Biochemist: A phenylalanine juts from a helix amid charged residues on our target, an SRPBCC domain-containing protein from Bacteroidota. The binder is a nanobody.

The target sequence is: MSHSIYFNFIIKSDKFSVYKAVSEPGHLENWWPLKCSGIPRVGEQFNFNFTDKYDWYAEVTSCKQWDHIHYKMTKSDDDWNSTTFGFKLKEKDNGTCLNFFHTDWSELNNHFKHSSFCWAMLLNGLKSYLEKGEIIPFEKRS

The starting design is: QVQLQESGGGLVQPGGSLRLSCAASGTIDINHQNGWYRQAPGKERELVASIGANGSKSYAESVEGRFTISRDNVKNTLYLQMNSLKPEDTAMYYCRDRVNGSWGQGTQVTVSS

Modelled complex:
Amino acid sequence: MSHSIYFNFIIKSDKFSVYKAVSEPGHLENWWPLKCSGIPRVGEQFNFNFTDKYDWYAEVTSCKQWDHIHYKMTKSDDDWNSTTFGFKLKEKDNGTCLNFFHTDWSELNNHFKHSSFCWAMLLNGLKSYLEKGEIIPFEKRS
Amino acid sequence: QVQLQESGGGLVQPGGSLRLSCAASGTIDINHQNGWYRQAPGKERELVASIGANGSKSYAESVEGRFTISRDNVKNTLYLQMNSLKPEDTAMYYCRDRVNGSWGQGTQVTVSS
């Protein structure tokens, strides 16, 4: 049985800017990892660094510029490994609708529940970054 | 409230050029992302070019290499330089202030042989 985290919300920004923020390392560093590297192309590896002790890796399994990007975790916490998270964008009159998912969890464990809360906080920071240019300090992101 | 007015459209032959202007009644906020959209008859409105607060520019694949967005903060004006125009570029063109959420009247671009 697999379990998923979903969020759907509007960001008051155009979809080009939203796509860059979820796919380009320099932008990702402003709302999620401390350091990031990678190329948003299918088959490419991303590194998400959170401190000296936490180096996480993912593979881009699907992407289309301005439309979506999917990341499959390849090295992370045991229960994050082999899960996939991603973003699907649609332009709306009042901004960009972002559909977030984090799928393929094997259990609804405490870490799943904690990750759901952390994602909500991180995605709110992404919204603030894109709408207001605000960068939440890394230690306050989640 | 910022009022936006598009101008510079017209009839042009394939391969021609046009420069669209978007005049704002107030100061364009440099922290906003500004964009040009277009809508062809019977189609949804699509984003074709955007310029971020830091001046970075992005384009739809269909216009990349042919269109250039720019902003003049002194004149409070957004521009779209359109080169190598094709019949498929025929549409009503709109600029947008994201804060307002409203669309202006637009300016018609018609590319016809």
């Amino acid at each position: 049985m697999s379990h998923s985290i979903y969020f759907n919300f509007i960001i008051k920004s155009d979809k080009f800017s939203v796509y860059k923020a979820v796919s380009e390392p320099g932008h990702l560093e402003n709302w999620w990892p401390l350091k990031c590297s990678g190329i948003p192309r299918v088959g490419e590896q991303f590194n998400f660094n959170f401190t000296d002790k936490y180096d996480w890796y993912a593979e881009v399994t699907s992407c289309k510029q301005w439309d979506h990007i999917h990341y499959k975790m390849t090295k992370s916490d045991d229960d994050w490994n082999s899960t996939t998270f991603g973003f699907k964008l649609k332009e709306k009159d009042n901004g960009t609708c972002l559909n977030f998912f984090h799928t393929d969890w094997s259990e609804l464990n405490n870490h799943f529940k904690h990750s759901s809360f952390c994602w909500a906080m991180l995605l709110n920071g992404l919204k603030s970054y894109l709408e207001k240019g605000e960068i939440i300090p890394f230690e306050k992101r989640s | 409230q910022v009022q936006l007015q598009e101008s510079g459209g017209g009839l042009v032959q394939p391969g021609g050029s046009l420069r669209l202007s978007c005049a704002a009644s107030g100061t364009i906020d440099i922290n906003h992302q500004n964009g040009w959209y277009r809508q062809a008859p019977g189609k949804e409105r699509e984003l074709v070019a955007s310029i971020g607060a830091n001046g970075s520019k992005s384009y739809a694949e269909s216009v990349e290499g042919r269109f250039t967005i720019s902003r003049d903060n002194v004149k409070n004006t957004l521009y779209l330089q359109m080169n190598s125009l094709k019949p498929e570029d025929t549409a009503m063109y709109y600029c947008r202030d994201r804060v307002n959420g409203s669309w202006g009247q637009g300016t018609q671009v018609t590319v016809s042989s």

How do they meet?

Structural biologist: Every structure and outcome here is computed, with nothing measured in a lab. Numbering runs sequentially along each chain, without an antibody scheme. That phenylalanine is target F16. Binder L47 rests against it and target D14, while binder S58 lies against target F16 and W66 and hydrogen-bonds to K20. Binder Q33, Y37, Y59 and R96 hydrogen-bond to target S17, E91, W66 and D93, respectively, and binder R98 forms a salt bridge with target D14.

Biochemist: How would you describe the impact of the binder replacements S58->D/R98->Q on binding?

Structural biologist: Negative, the prediction says. The variant has no reliable placement, so its contacts are unknown. Glutamine in CDR3 cannot keep the salt bridge to target D14, and aspartate in CDR2 would put a charge beside target F16. Either could be responsible.

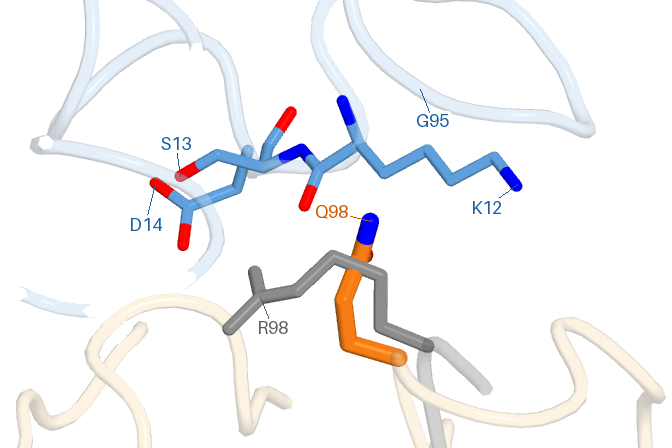
R98->Q is overlaid on the earlier pose, with the old side chain gray, the new one orange, and target K12, S13, D14 and G95 blue. Each close-up shows one of several predicted models, with close polar atoms joined by dashes; only those that persist from model to model count as bonds in the text.

Biochemist: Is N31->R/Q33->N/K57->T an upgrade over the working design?

Structural biologist: No, it's a predicted downgrade. In CDR1, N31 has no stable contact and Q33 bonds to target S17, while K57 in CDR2 only grazes target K20. The variant's binding position is uncertain, and I can't single out one replacement.

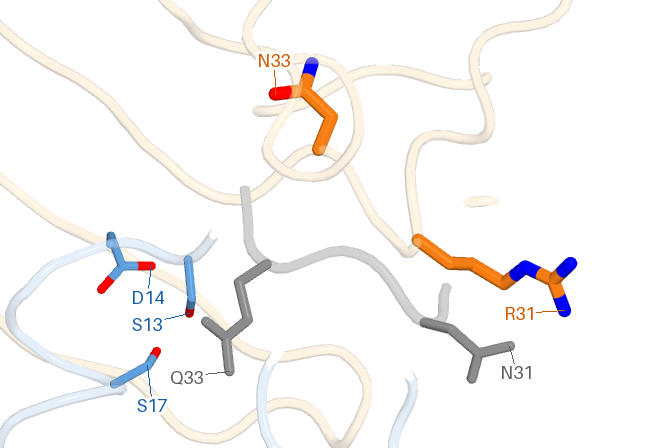
Q33->N and N31->R are overlaid on the earlier pose near target S13, D14 and S17.

Biochemist: Does the Y59->N variant enhance binding?

Structural biologist: No, it reduces predicted binding, leaving no dependable model of the complex. Y59 in CDR2 bonds to target W66 through its backbone, which asparagine could also do, so that contact doesn't explain the loss.

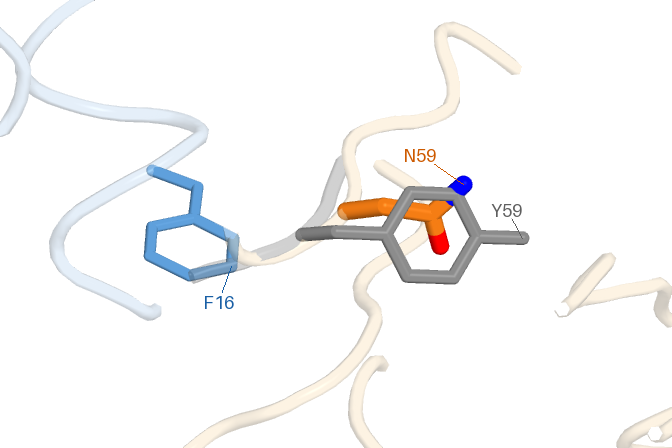
Y59->N is shown with target F16.

Biochemist: What is the impact of R96->W?

Structural biologist: Negative, by the computation. R96 in CDR3 lies against target D93 and hydrogen-bonds to its backbone. With tryptophan, the binder isn't placed convincingly. A rigid, bulky ring may suit this acidic loop less well than a flexible, positive side chain.

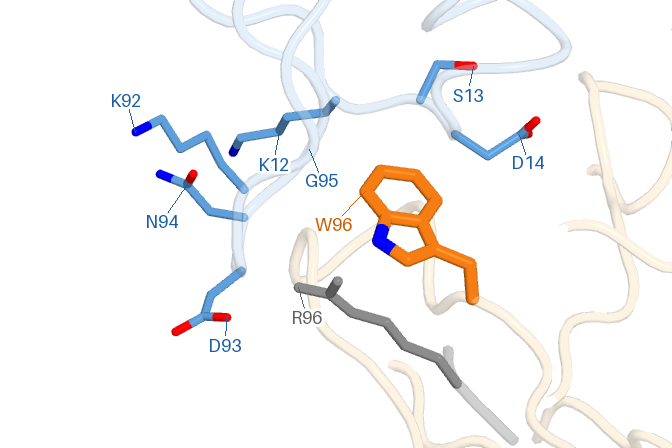
R96->W is shown among target K12, D14, K92, D93 and N94.

Biochemist: Is S50->R/Y59->R/R96->G an upgrade?

Structural biologist: No, it's modelled as a downgrade, with no trustworthy new contacts. S50 in CDR2 just brushes target D14 and F16, where arginine might be crowded. Binder position 59 also loses its ring near target W66, and glycine removes the side chain that reaches target D93. Their effects can't be separated.

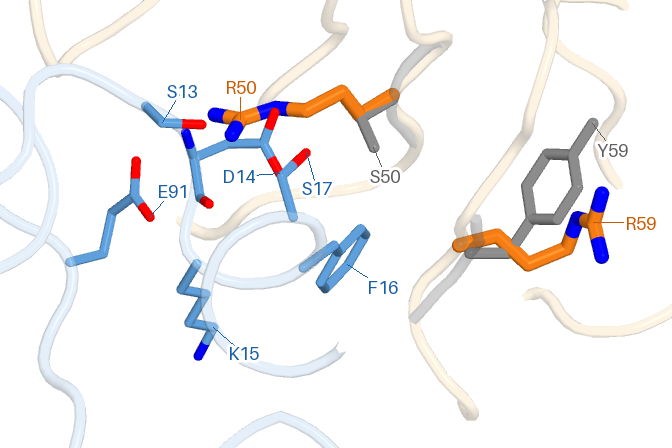
S50->R and Y59->R are overlaid on the earlier pose near target D14, F16, S17 and E91.

Biochemist: Does S50->R/Y59->Q enhance binding?

Structural biologist: No, binding is expected to weaken, and the docking is unresolved. Binder R96 is intact here, so changing these CDR2 positions near target D14, F16 and W66 is enough to hurt. The starting sequence remains the working design.

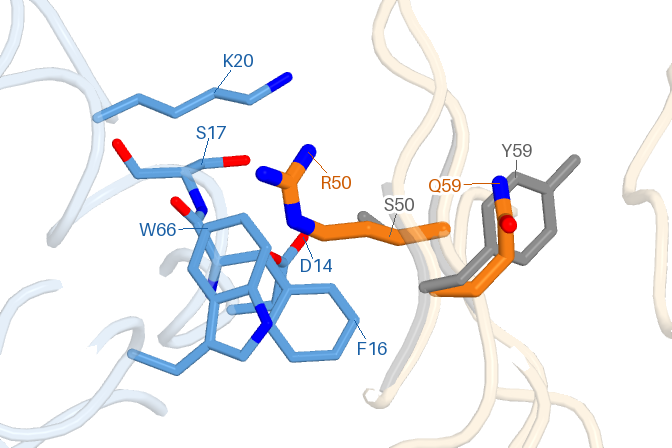
S50->R and Y59->Q are overlaid on the earlier pose near target D14, F16, K20 and W66.

Biochemist: How would you describe the impact of Q33->N/A53->V/G101->N?

Structural biologist: Strongly positive in the prediction, and this becomes the working design. Binder N33 gives up the bond to target S17. V53 in CDR2 now grazes target Y129, L130 and G133, and N101 in CDR3 grazes target D93 and N94, where neither predecessor has a lasting contact. The backbone of binder K57 gains a bond to target K20, while binder Y37 loses its packing against target E91 and binder Y59 its bond to target W66.

These modest changes don't explain so large a gain, though the binder may be settling differently. Q33->N also appears in an earlier losing combination, and no single replacement can take the credit.

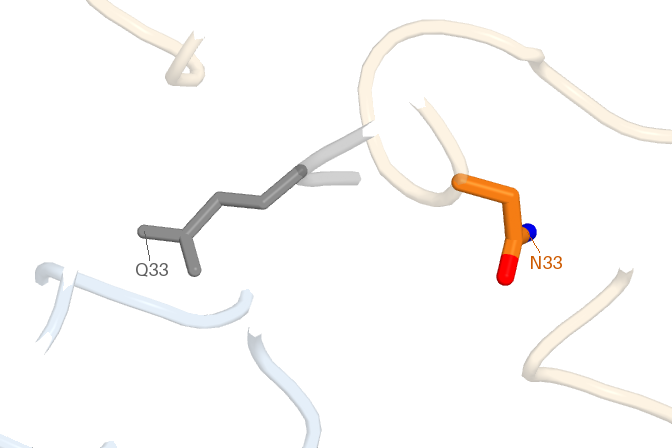
Q33->N is shown with the old binder overlaid on the new pose and no target residue close enough to draw.

Biochemist: Is N54->R/N101->H an upgrade over that working design?

Structural biologist: No, it's a computed downgrade. N54 in CDR2 hydrogen-bonds to target H27 and Y129, whereas arginine lies along target Y129, G133 and I135 and bonds to the G133 backbone. Binder H101 packs against target D93 and N94 and bonds to the D93 backbone. Binder R96 gains a salt bridge to that aspartate, but binder S58 leaves target W66. Perhaps the new contacts don't repay the loss of asparagine's short polar links.

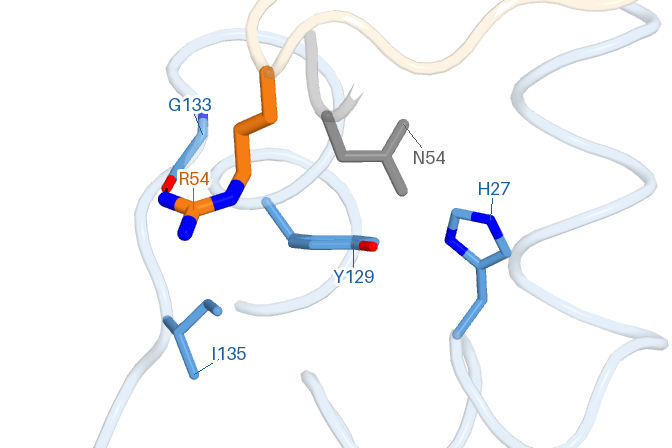
N54->R is shown with target H27, Y129, G133 and I135.

Biochemist: Does V53->R/S56->R enhance binding?

Structural biologist: No, it sharply reduces predicted binding, and no credible arrangement emerges. Binder V53 sits lightly against target Y129, L130 and G133, and S56 in CDR2 bonds to target K20. Long, positive arginines could crowd this surface or be repelled by target K20 and K132.

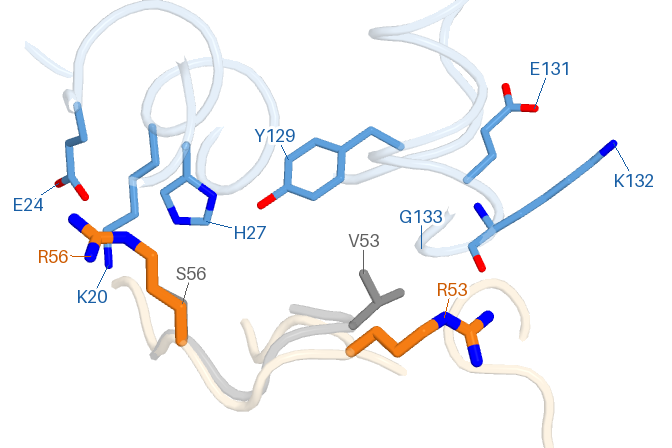
S56->R and V53->R are overlaid on the earlier pose near target K20, H27, Y129 and K132.

Biochemist: What impact does R98->F have?

Structural biologist: A large positive one, as modelled, so it is carried forward. Going into this round, binder R98 lies along target K12, S13 and D14, with its salt bridge now to E91. Phenylalanine gives up that bridge and packs against target S13 and D14. Binder N33 gains hydrogen bonds to target S13 and to both the side chain and backbone of D14, although binder S58 loses contact with target W66. My inference is that the ring seats this loop better for N33, while removing a positive charge near target K12.

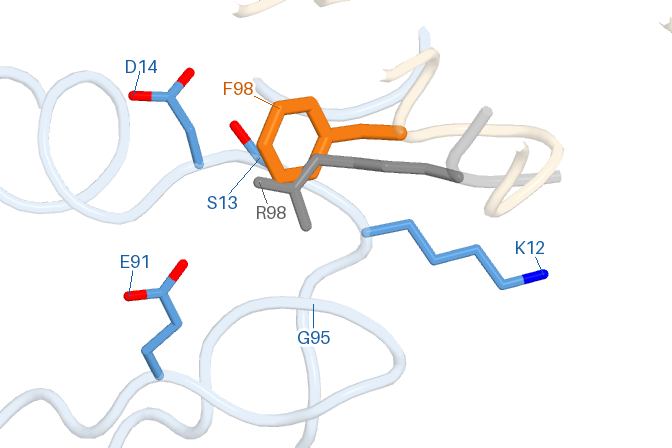
R98->F is shown with target K12, S13, D14, E91 and G95.

Biochemist: Is S58->K/F98->Y an upgrade?

Structural biologist: No, it's a steep predicted downgrade, too uncertain in position to assign contacts. Lysine would replace serine's hydrogen bond to target K20 with a like charge. Tyrosine adds a hydroxyl to the ring that fits against target S13 and D14. Either could disrupt the interface.

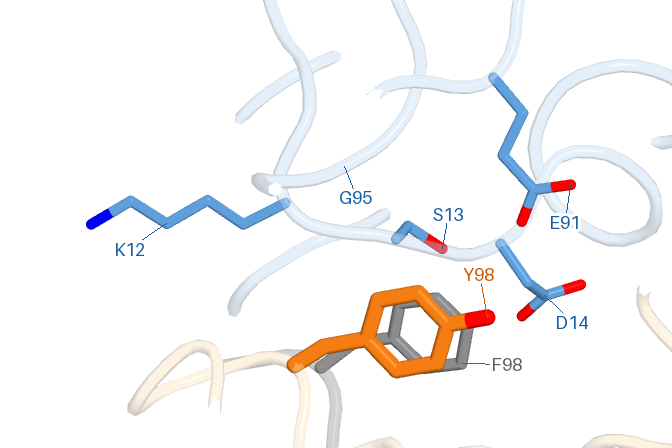
F98->Y is shown with target K12, S13, D14, E91 and G95.

Biochemist: Does S58->E enhance binding?

Structural biologist: No, computed binding is much weaker. Glutamate keeps the contact with target F16 and even forms a salt bridge with K20. However, binder S56 and the backbone of binder K57 both lose their hydrogen bonds to that lysine. The small serine seems to permit a network worth more than the charge pair.

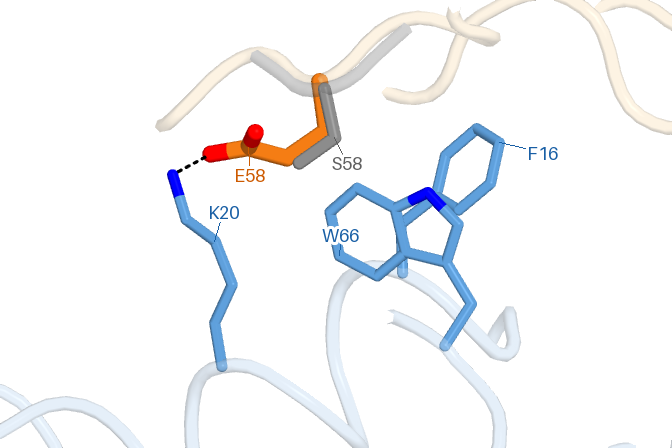
S58->E is shown with target F16, K20 and W66.

Biochemist: How would you describe the impact of S56->T/V99->H?

Structural biologist: Positive, according to the prediction, and both join the working design. Binder position 56 trades its bond to target K20 for packing against H27, plausibly through threonine's extra methyl group. In CDR3, V99 skims target K12 and E131, while histidine makes no persistent contact. Binder F98 also gains packing against target K12. Either replacement could be driving the gain.

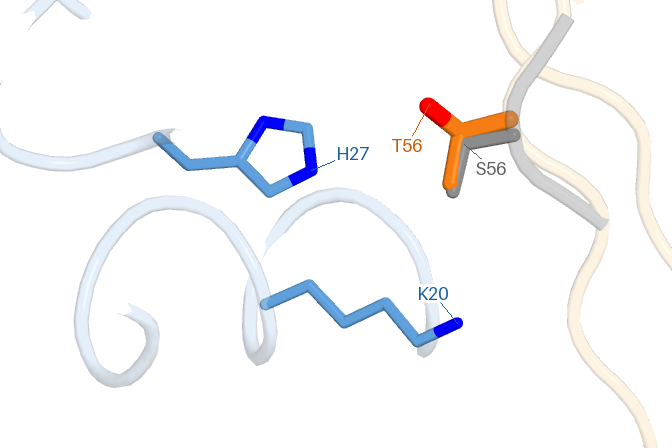
S56->T is shown with target K20 and H27.

Biochemist: Is Y59->D an upgrade?

Structural biologist: No, it's a sideways move in predicted binding, so Y59 stays. Both residues only brush target F16 and W66, and binder A60 gains contact with F16. The ring appears dispensable here. Asparagine at this position hurts the starting design, so tolerance may depend on the surrounding interface.

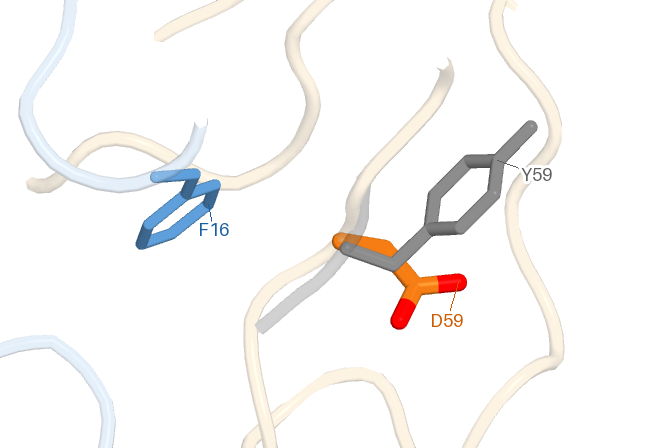
Y59->D is shown with target F16.

Biochemist: Does K57->I enhance binding?

Structural biologist: No, modelled binding is essentially unaltered, and K57 stays. Either residue bonds to target K20 through its backbone, which probably explains the tolerance. Binder V53 loses its packing against target G133 at little apparent cost.

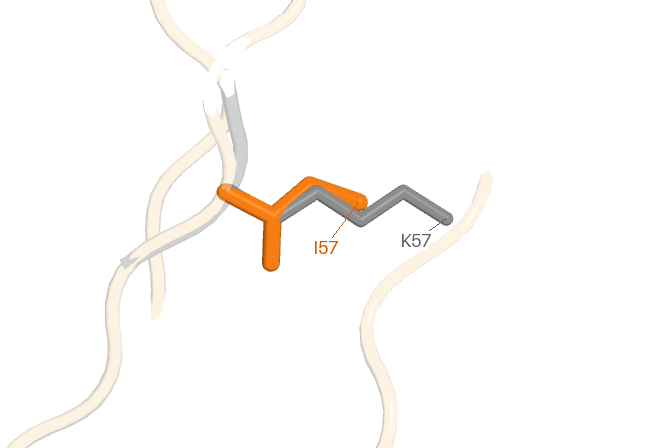
K57->I is shown with no target residue close enough to draw.

Biochemist: What is the impact of T56->K/R96->I/N101->R?

Structural biologist: Strongly negative in the prediction, with no settled binding geometry. Binder T56 rests against target H27, while binder R96 and N101 both bond to the backbone of target D93. Isoleucine's side chain cannot make that bond, arginine may overreach it, and lysine brings positive charge near target K20. Any of these could contribute.

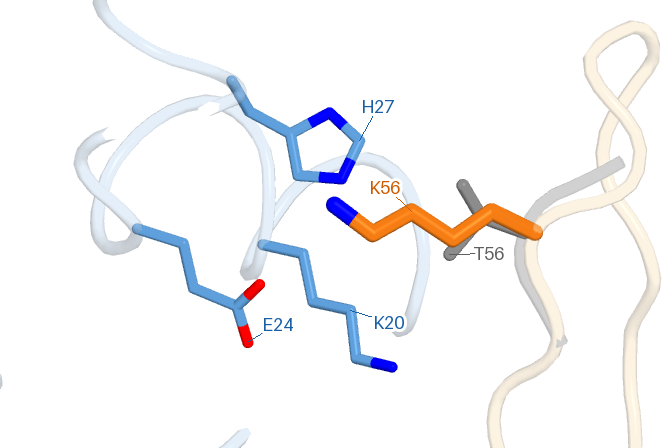
T56->K is overlaid on the earlier pose near target K20, E24 and H27.

Biochemist: Is S50->Y/F98->H an upgrade?

Structural biologist: No, it's a large computed downgrade, and the new contacts can't be read reliably. Binder S50 now hydrogen-bonds to target D14, in a space where tyrosine may not fit. Histidine is smaller and more polar than phenylalanine and may cover target K12, S13 and D14 less well.

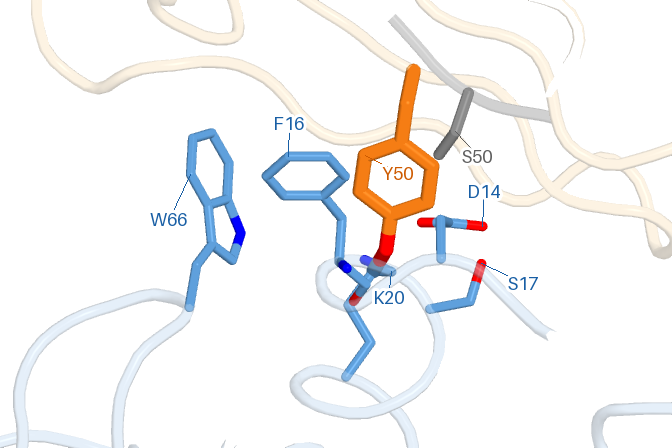
S50->Y is shown with target D14, F16, S17, K20 and W66.

Biochemist: Does N33->H enhance binding?

Structural biologist: No, it greatly reduces expected binding. Histidine still bonds to target S13 and D14 and adds S17, while binder A60 gains contact with target F16. What disappears is asparagine's bond to the backbone of target D14. That suggests the precise geometry matters more than extra partners.

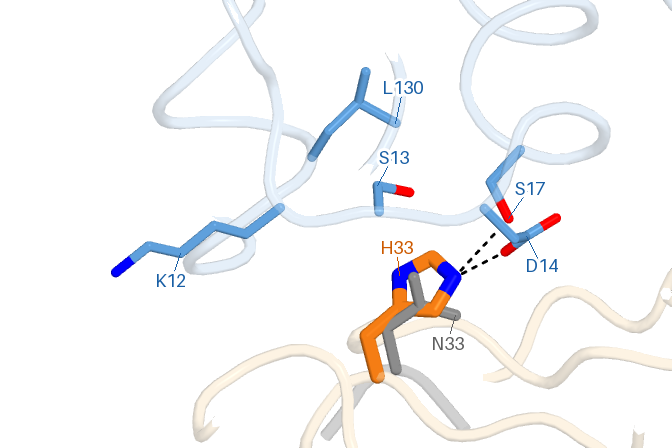
N33->H is shown with target K12, S13, D14, S17 and L130.

Biochemist: Which design comes out best overall?

Structural biologist: The one carrying Q33->N/A53->V/S56->T/R98->F/V99->H/G101->N. Its predicted binding is far better than the start's, and its interface is modelled with confidence.

Its sequence is: QVQLQESGGGLVQPGGSLRLSCAASGTIDINHNNGWYRQAPGKERELVASIGVNGTKSYAESVEGRFTISRDNVKNTLYLQMNSLKPEDTAMYYCRDFHNNSWGQGTQVTVSS

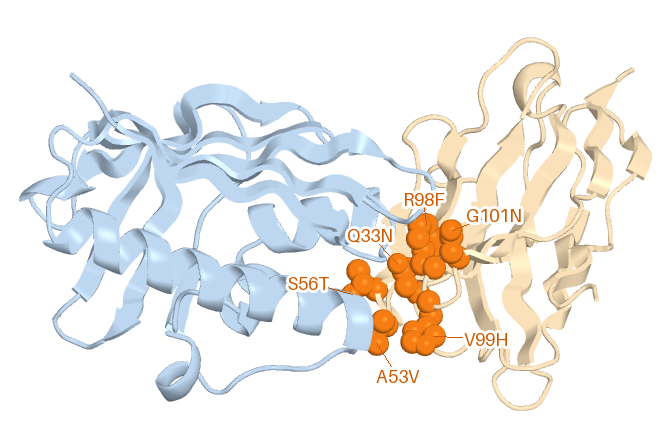
The whole final complex is shown with the target pale blue, the binder pale orange, and side chains that differ from the start as orange spheres.

Biochemist: So what does this target want from a binder?

Structural biologist: The predictions favor a close fit around the target loop from K12 to D14, with phenylalanine at binder position 98 for packing and asparagine at 33 for hydrogen bonds. They also favor a small serine at binder 58, beside target F16 and K20. Single replacements support each of those choices.

Less directly, they favor compact CDR2 residues: S50 bonding to target D14, V53 against target K132 and G133, N54 bonding to target Y129, and T56 against target H27. Hydrogen-bond donors at binder 96 and 101 hold the backbone of target D93, while framework Y37 meets target E91 and framework L47 covers target D14 and F16. Binder 57, which uses its backbone, tolerates isoleucine, and 59 tolerates aspartate in the improved interface.

The predictions argue against combinations that put long positive or bulky side chains at those compact CDR2 positions, and against adding a salt bridge or extra contact at the expense of the backbone hydrogen bonds around target D14 and K20.